# A minibinder series against a bacterial anti-sigma factor antagonist

The binder covers a mostly helical surface of a bacterial anti-sigma factor antagonist, where nonpolar side chains lie among serines and charged residues, next to a short loop. It is 64 residues long and meets this surface with two helices.

Target sequence: MEITRRKEKDVSIVAVSGRIDAITAPDFEKSLDELIAAGDRVILIDLTALGYISSAGLRSILSSAKKLKALSGEILFTGLQGPVEEVFQISGFKSIFKIFPTEAEALGSM

Starting binder: SNETPAERDERADRIHLMLLRIKYRQVQRRARREGIRSIEKMIRLAMPMLREVERELDEALAAQ

Predicted starting complex, target first:
Amino acid sequence: MEITRRKEKDVSIVAVSGRIDAITAPDFEKSLDELIAAGDRVILIDLTALGYISSAGLRSILSSAKKLKALSGEILFTGLQGPVEEVFQISGFKSIFKIFPTEAEALGSM
Amino acid sequence: SNETPAERDERADRIHLMLLRIKYRQVQRRARREGIRSIEKMIRLAMPMLREVERELDEALAAQ
């Protein structure tokens, strides 16, 4: 699992690649916790290069979403495709979160 | 069974998807029954469901 971070228009963009599973989900959540601790409130997750997410990874997303909600922030997604899209669909995440086809569309919505 | 690591990963992924489908239907039924429409309340329902999926997946893999 690799994570890269950058900022556009006061949105923290987190690109994650590889697999989020029981072993790597804590590191993924810690990366989001660091952004929140630094004062970031709008986080866009780019899933384009993510090949797999487990229930531990989904719980990390829900935990981070709860933390951001408590701070009047938001978590959003782009690049949903492949096996990860299937997991989002069957776990109900598509109805819970704002998901955009592209980073440009996500940034334009804000 | 003399499963390769790749075959074990595929079996784990299939079981994971199956458990998510079953458990998410239960979450949907509860949400409809309780009239839940807010994201915060949906997260409260989904969090225990995901813990159950993790636990049941671990149990299913350990039983092999």

However plausible they look, all structures and binding effects here are computed rather than measured. Each step makes one mutation in the incumbent, the best design so far, and is compared with it.

## 1. V53Y

Val53, on binder helix 2, rests against target Ser55. According to the prediction, V53Y makes the binder worse at holding the target. The variant has no reliable pose, but tyrosine may be too bulky for this spot.

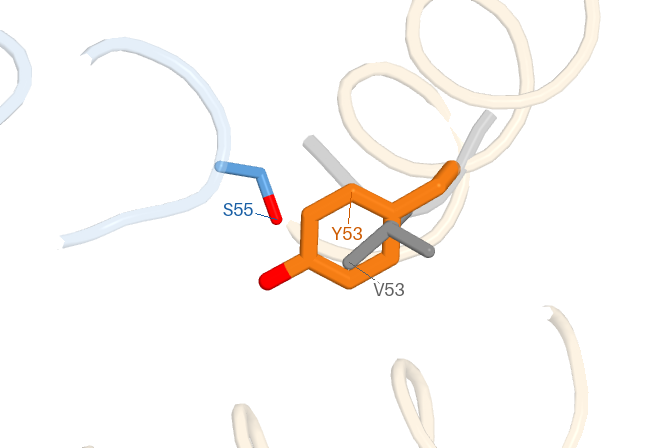
V53Y overlaid on the earlier pose, with the old side chain gray, the new one orange and target Ser55 blue. Throughout, dashed lines are the polar contacts of just the one model drawn; some don't hold up in repeat predictions, and the text doesn't count them.

## 2. L20K

Leu20, on binder helix 1, contacts target Leu58 and Ile90. As a result of L20K, predicted affinity is lost. The variant cannot be placed with confidence; burying a charge against nonpolar side chains is a likely cost.

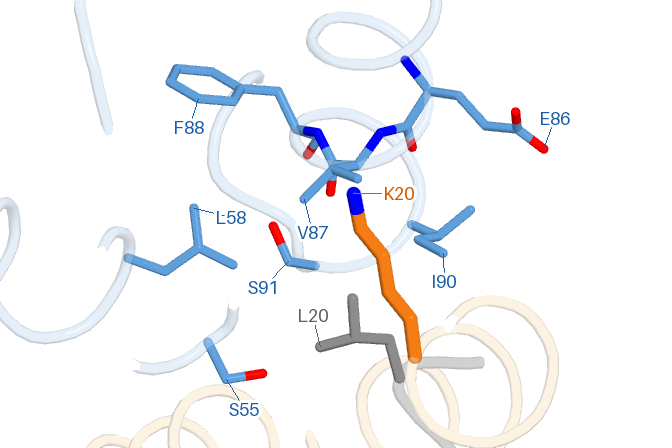
L20K overlaid on the earlier pose, near target residues including Leu58, Val87 and Ile90.

## 3. H16L

Binder His16, in helix 1, lies against target Ser54 and hydrogen-bonds to Ser55, including its backbone. With H16L, computed binding goes down. No dependable pose emerges, though leucine's inability to replace those hydrogen bonds offers an explanation.

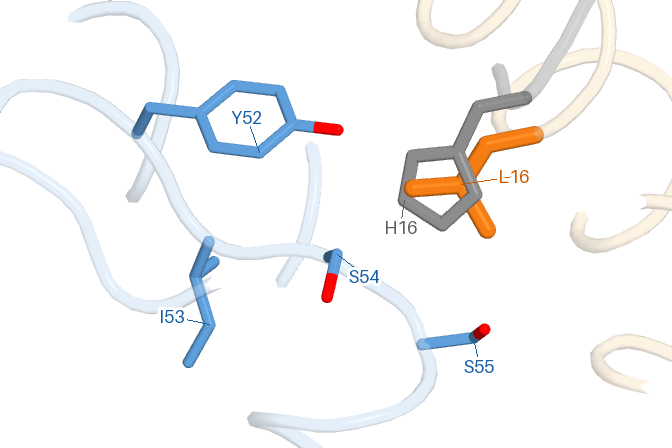
H16L beside target Tyr52, Ile53, Ser54 and Ser55.

## 4. L50W

Leu50 of binder helix 2 nestles against target Leu58, Arg59 and Leu62. L50W is predicted to disfavor complex formation. The binding geometry becomes uncertain, perhaps because tryptophan overfills the space.

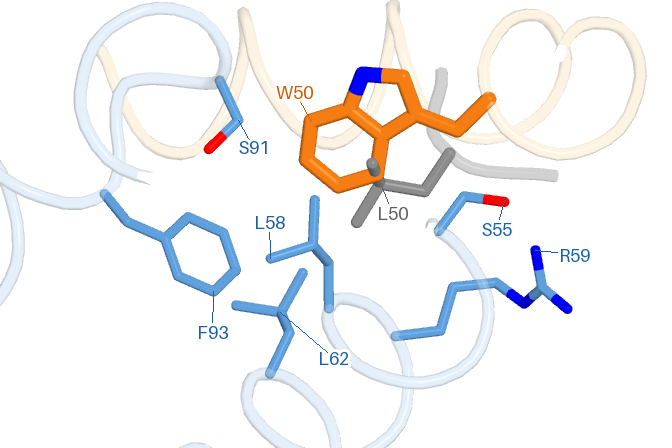
L50W among target residues including Leu58, Arg59, Leu62 and Phe93.

## 5. E54W

Binder Glu54, in helix 2, touches target Ser55 and Ala56, hydrogen-bonds to the Ala56 backbone and forms a salt bridge with Arg59. According to the prediction, E54W makes the binder far worse at holding the target. There is no trustworthy pose to inspect, but losing both the charge and the hydrogen-bond acceptor while adding bulk probably explains the drop.

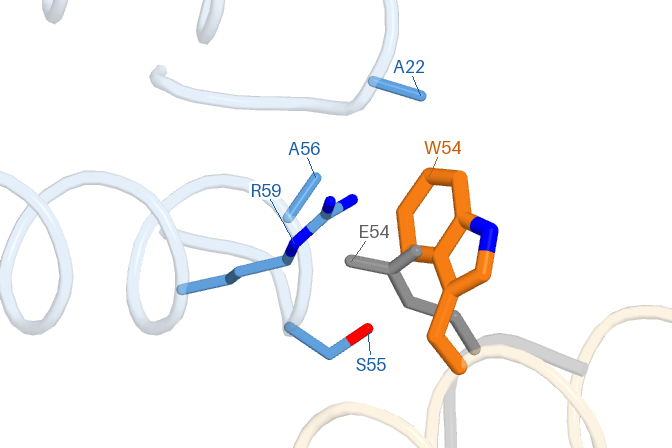
E54W with target Ala22, Ser55, Ala56 and Arg59.

## 6. M47Q

Met47 of binder helix 2 stretches across target Arg59, Leu62 and Ser63. With M47Q, predicted affinity is neither appreciably gained nor lost. Gln47 keeps only the Leu62 contact, while binder Leu50 picks up target Ser55. Methionine's wider reach seems dispensable.

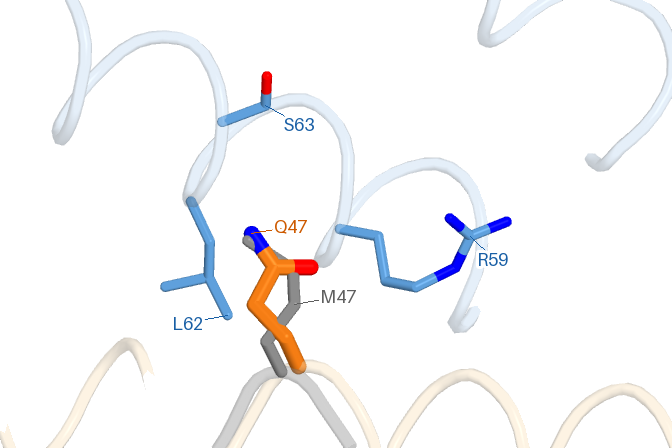
M47Q with target Arg59, Leu62 and Ser63.

## 7. I39V

Binder Ile39, in helix 2, leans on target Ile96. After I39V, computed binding stays about level. The shorter valine only grazes Ile96, while binder Leu17 gains contact with target Val87, and binder Leu50 with target Ser55. The Ile96 contact may be minor, or these gains may offset it.

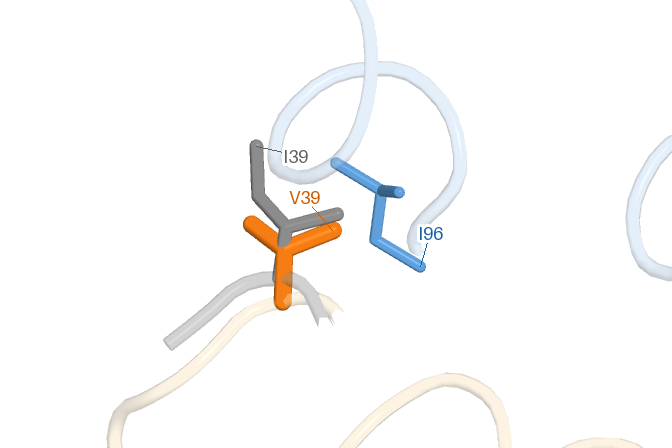
I39V next to target Ile96.

## 8. D9E

Asp9, on binder helix 1, has no persistent contact with the target. D9E is expected to leave complex formation essentially unaffected. The longer Glu9 does reach target Arg19 and forms a salt bridge, but the cost of desolvating and ordering the pair may cancel the benefit.

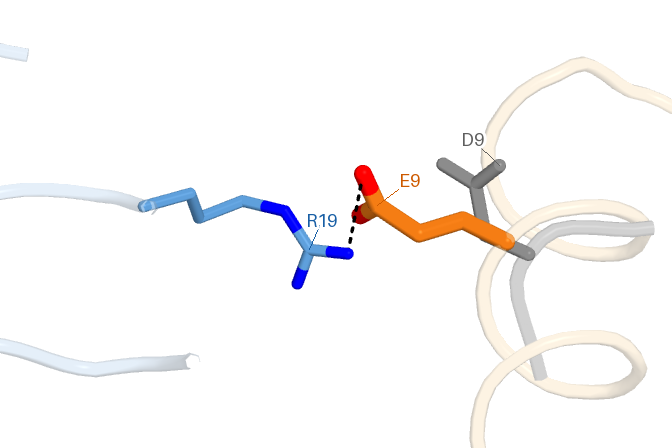
D9E next to target Arg19.

## 9. D58R

Binder Asp58, in helix 2, also lacks a stable target contact. According to the prediction, D58R makes the binder no better or worse at holding the target. Arg58 finds no partner either, which probably explains the tolerance. Binder His16 gains a hydrogen bond to target Tyr52 and binder Leu50 touches target Ser55, without evident benefit. The starting design is still the incumbent.

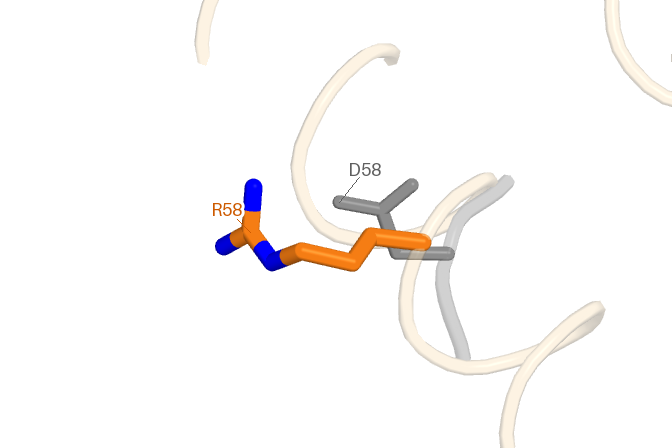
D58R, with no target residue near enough to draw.

## 10. L17R

Leu17, on binder helix 1, sits against target Glu86 and Ile90. As a result of L17R, predicted affinity is gained, and the variant becomes the incumbent. Arg17 keeps those contacts and adds a salt bridge to Glu86. Arginine appears to suit this mixed patch, offering a hydrocarbon stem for Ile90 and a positive tip for the acid.

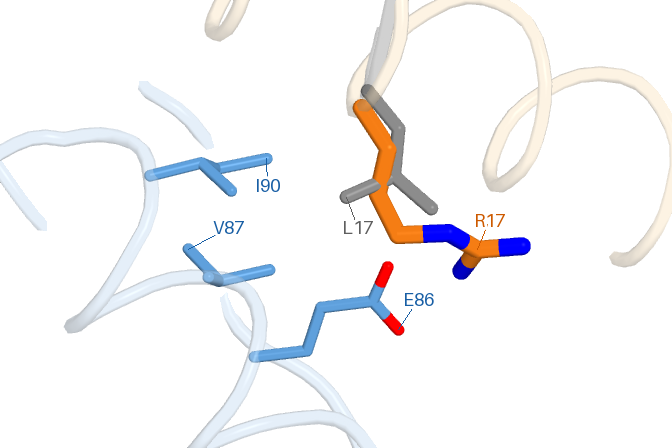
L17R with target Glu86, Val87 and Ile90.

## 11. L50F

In the incumbent, binder Leu50 touches target Ser55, Leu58, Arg59 and Leu62. With L50F, computed binding goes down, so leucine stays. Phe50 retains all these neighbors and adds target Ser91 and Phe93, so the contacts alone do not explain the loss. Together with L50W, the result suggests that an aromatic ring fits poorly here.

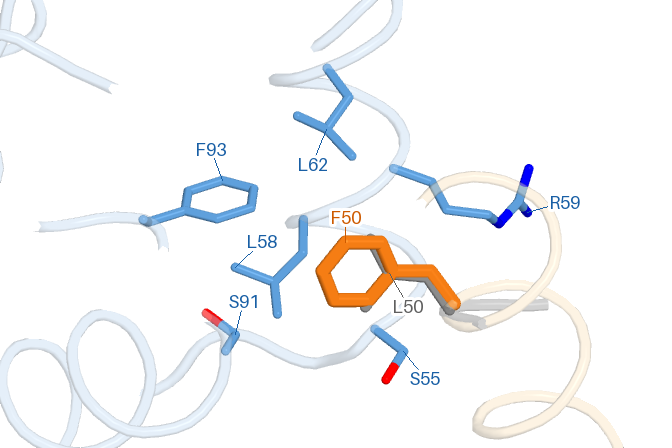
L50F among target residues including Leu58, Leu62, Ser91 and Phe93.

## 12. L20I

Binder Leu20 lies against target Leu58 and Ile90. L20I is predicted to disfavor complex formation and is not kept. Ile20 only brushes target Val87 and Ile90, and binder Leu50 loses target Leu62. Since lysine also fared worse, the site seems to need leucine's shape as well as its nonpolar character.

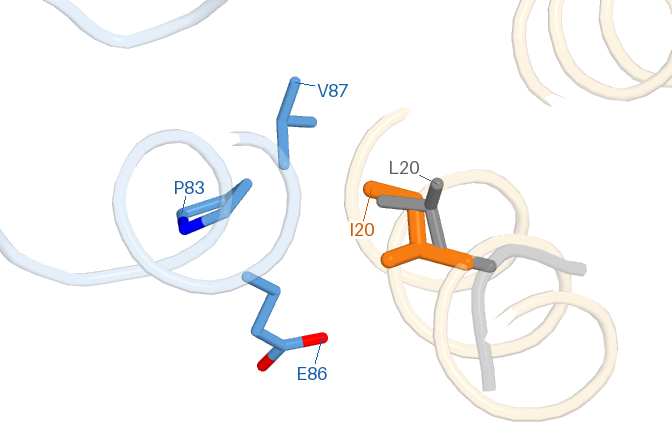
L20I with the old binder overlaid on the new pose, near target Pro83, Glu86 and Val87.

## 13. R44D

Arg44, on binder helix 2, makes no lasting target contact. According to the prediction, R44D makes the binder better at holding the target, and it joins L17R in the incumbent. Asp44 forms a salt bridge with target Lys66, although binder Ile39 loses target Ile96. Replacing a like charge with an opposite one near the lysine probably accounts for the gain.

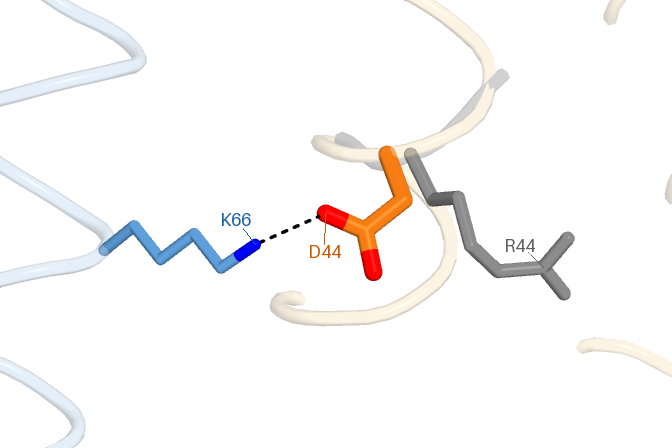
R44D next to target Lys66.

## 14. E40D

Binder Glu40, a turn away on helix 2, has only a glancing contact with target Lys66. With E40D, predicted affinity is neither appreciably gained nor lost, and the incumbent stands. Asp40 forms a salt bridge with target Lys69, and binder Asp13 gains contact with target Tyr52. As with D9E, a charge pair at the edge of the site may be worth little.

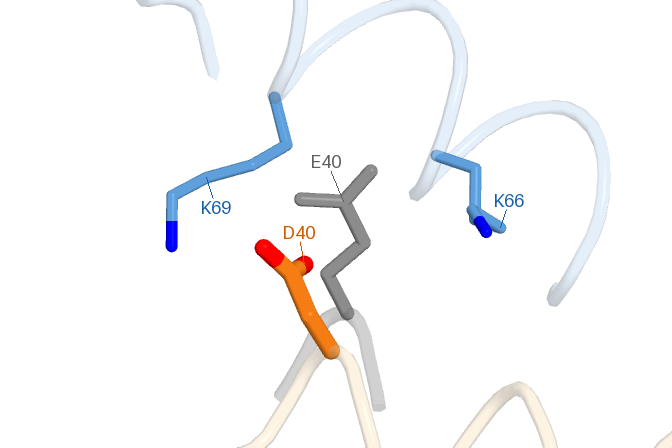
E40D with target Lys66 and Lys69.

## 15. A46L

Ala46, on binder helix 2, just reaches target Leu62. With A46L, computed binding goes up, and the mutation enters the incumbent. Leu46 lightly touches target Leu62, Ser91, Phe93 and Ile96. Elsewhere, binder Tyr24 gains a hydrogen bond to target Ser95, and binder Ile39 and Leu50 settle against target Ile96 and Phe93, respectively. Leucine may help by filling a largely nonpolar gap and seating its neighbors better.

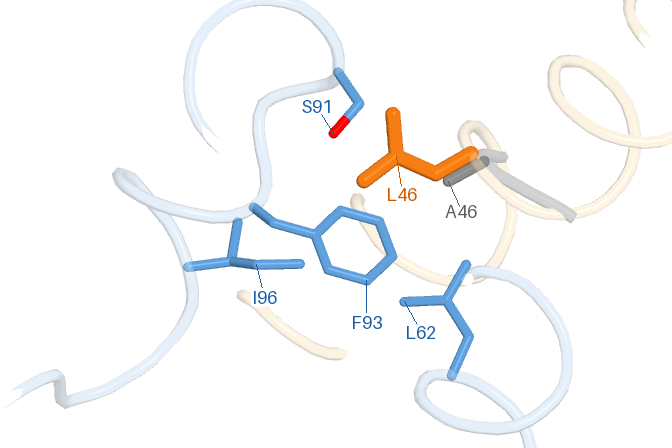
A46L with target Leu62, Ser91, Phe93 and Ile96.

## 16. M47K

Binder Met47 still spans target Arg59, Leu62 and Ser63. M47K is expected to leave complex formation about the same, so methionine stays. Lys47 keeps Leu62 and hydrogen-bonds to Ser63, but gives up Arg59. As glutamine also suggested, a long side chain that reaches Leu62 may be enough.

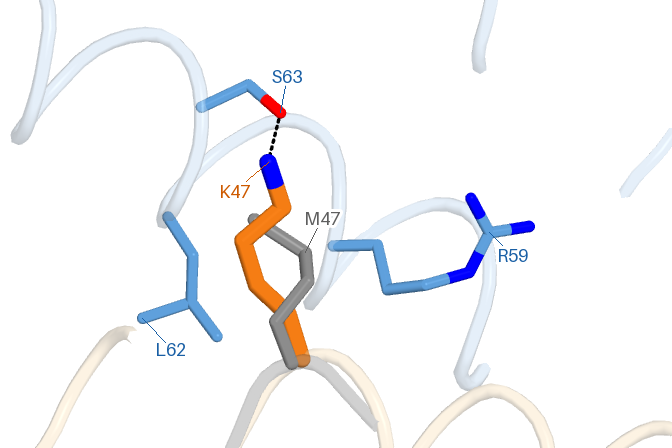
M47K with target Arg59, Leu62 and Ser63.

## The resulting design

The best design of the series carries L17R, R44D and A46L. It is predicted to bind far better than the start, with a confidently modelled interface.

Final binder: SNETPAERDERADRIHRMLLRIKYRQVQRRARREGIRSIEKMIDLLMPMLREVERELDEALAAQ

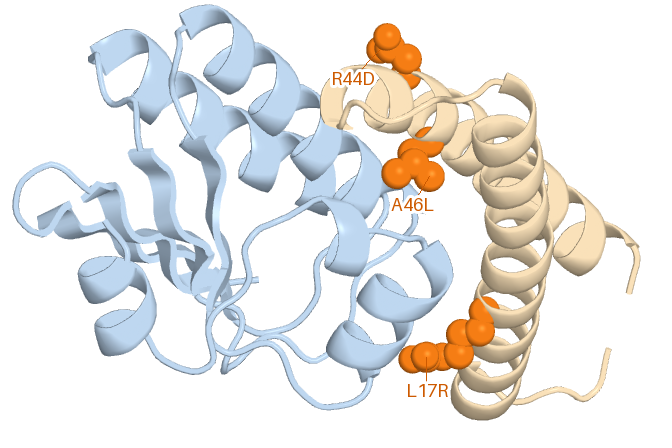
The final complex, with the target pale blue, the binder pale orange and side chains that differ from the start as orange spheres.

## What this target wants from a binder

The predictions favor an aliphatic center: binder Leu20 against target Ile90, binder Leu50 against target Leu58 and Phe93, and binder Leu46 close by. Shape seems to count, since even isoleucine at binder position 20 is disfavored.

Around that center, they favor matched polar partners. Binder His16 hydrogen-bonds to target Ser55, while binder Arg17, Asp44 and Glu54 pair with target Glu86, Lys66 and Arg59, respectively. An extra salt bridge is not always a gain, as binder positions 9 and 40 show, and positions 39, 47 and 58 tolerate the substitutions tried.

In the binder, the predictions argue against aromatic bulk at positions 50 and 53, lysine or isoleucine at 20, and trading the polar groups at 16 and 54 for hydrophobic ones. Tryptophan in place of Glu54 carries the largest predicted penalty.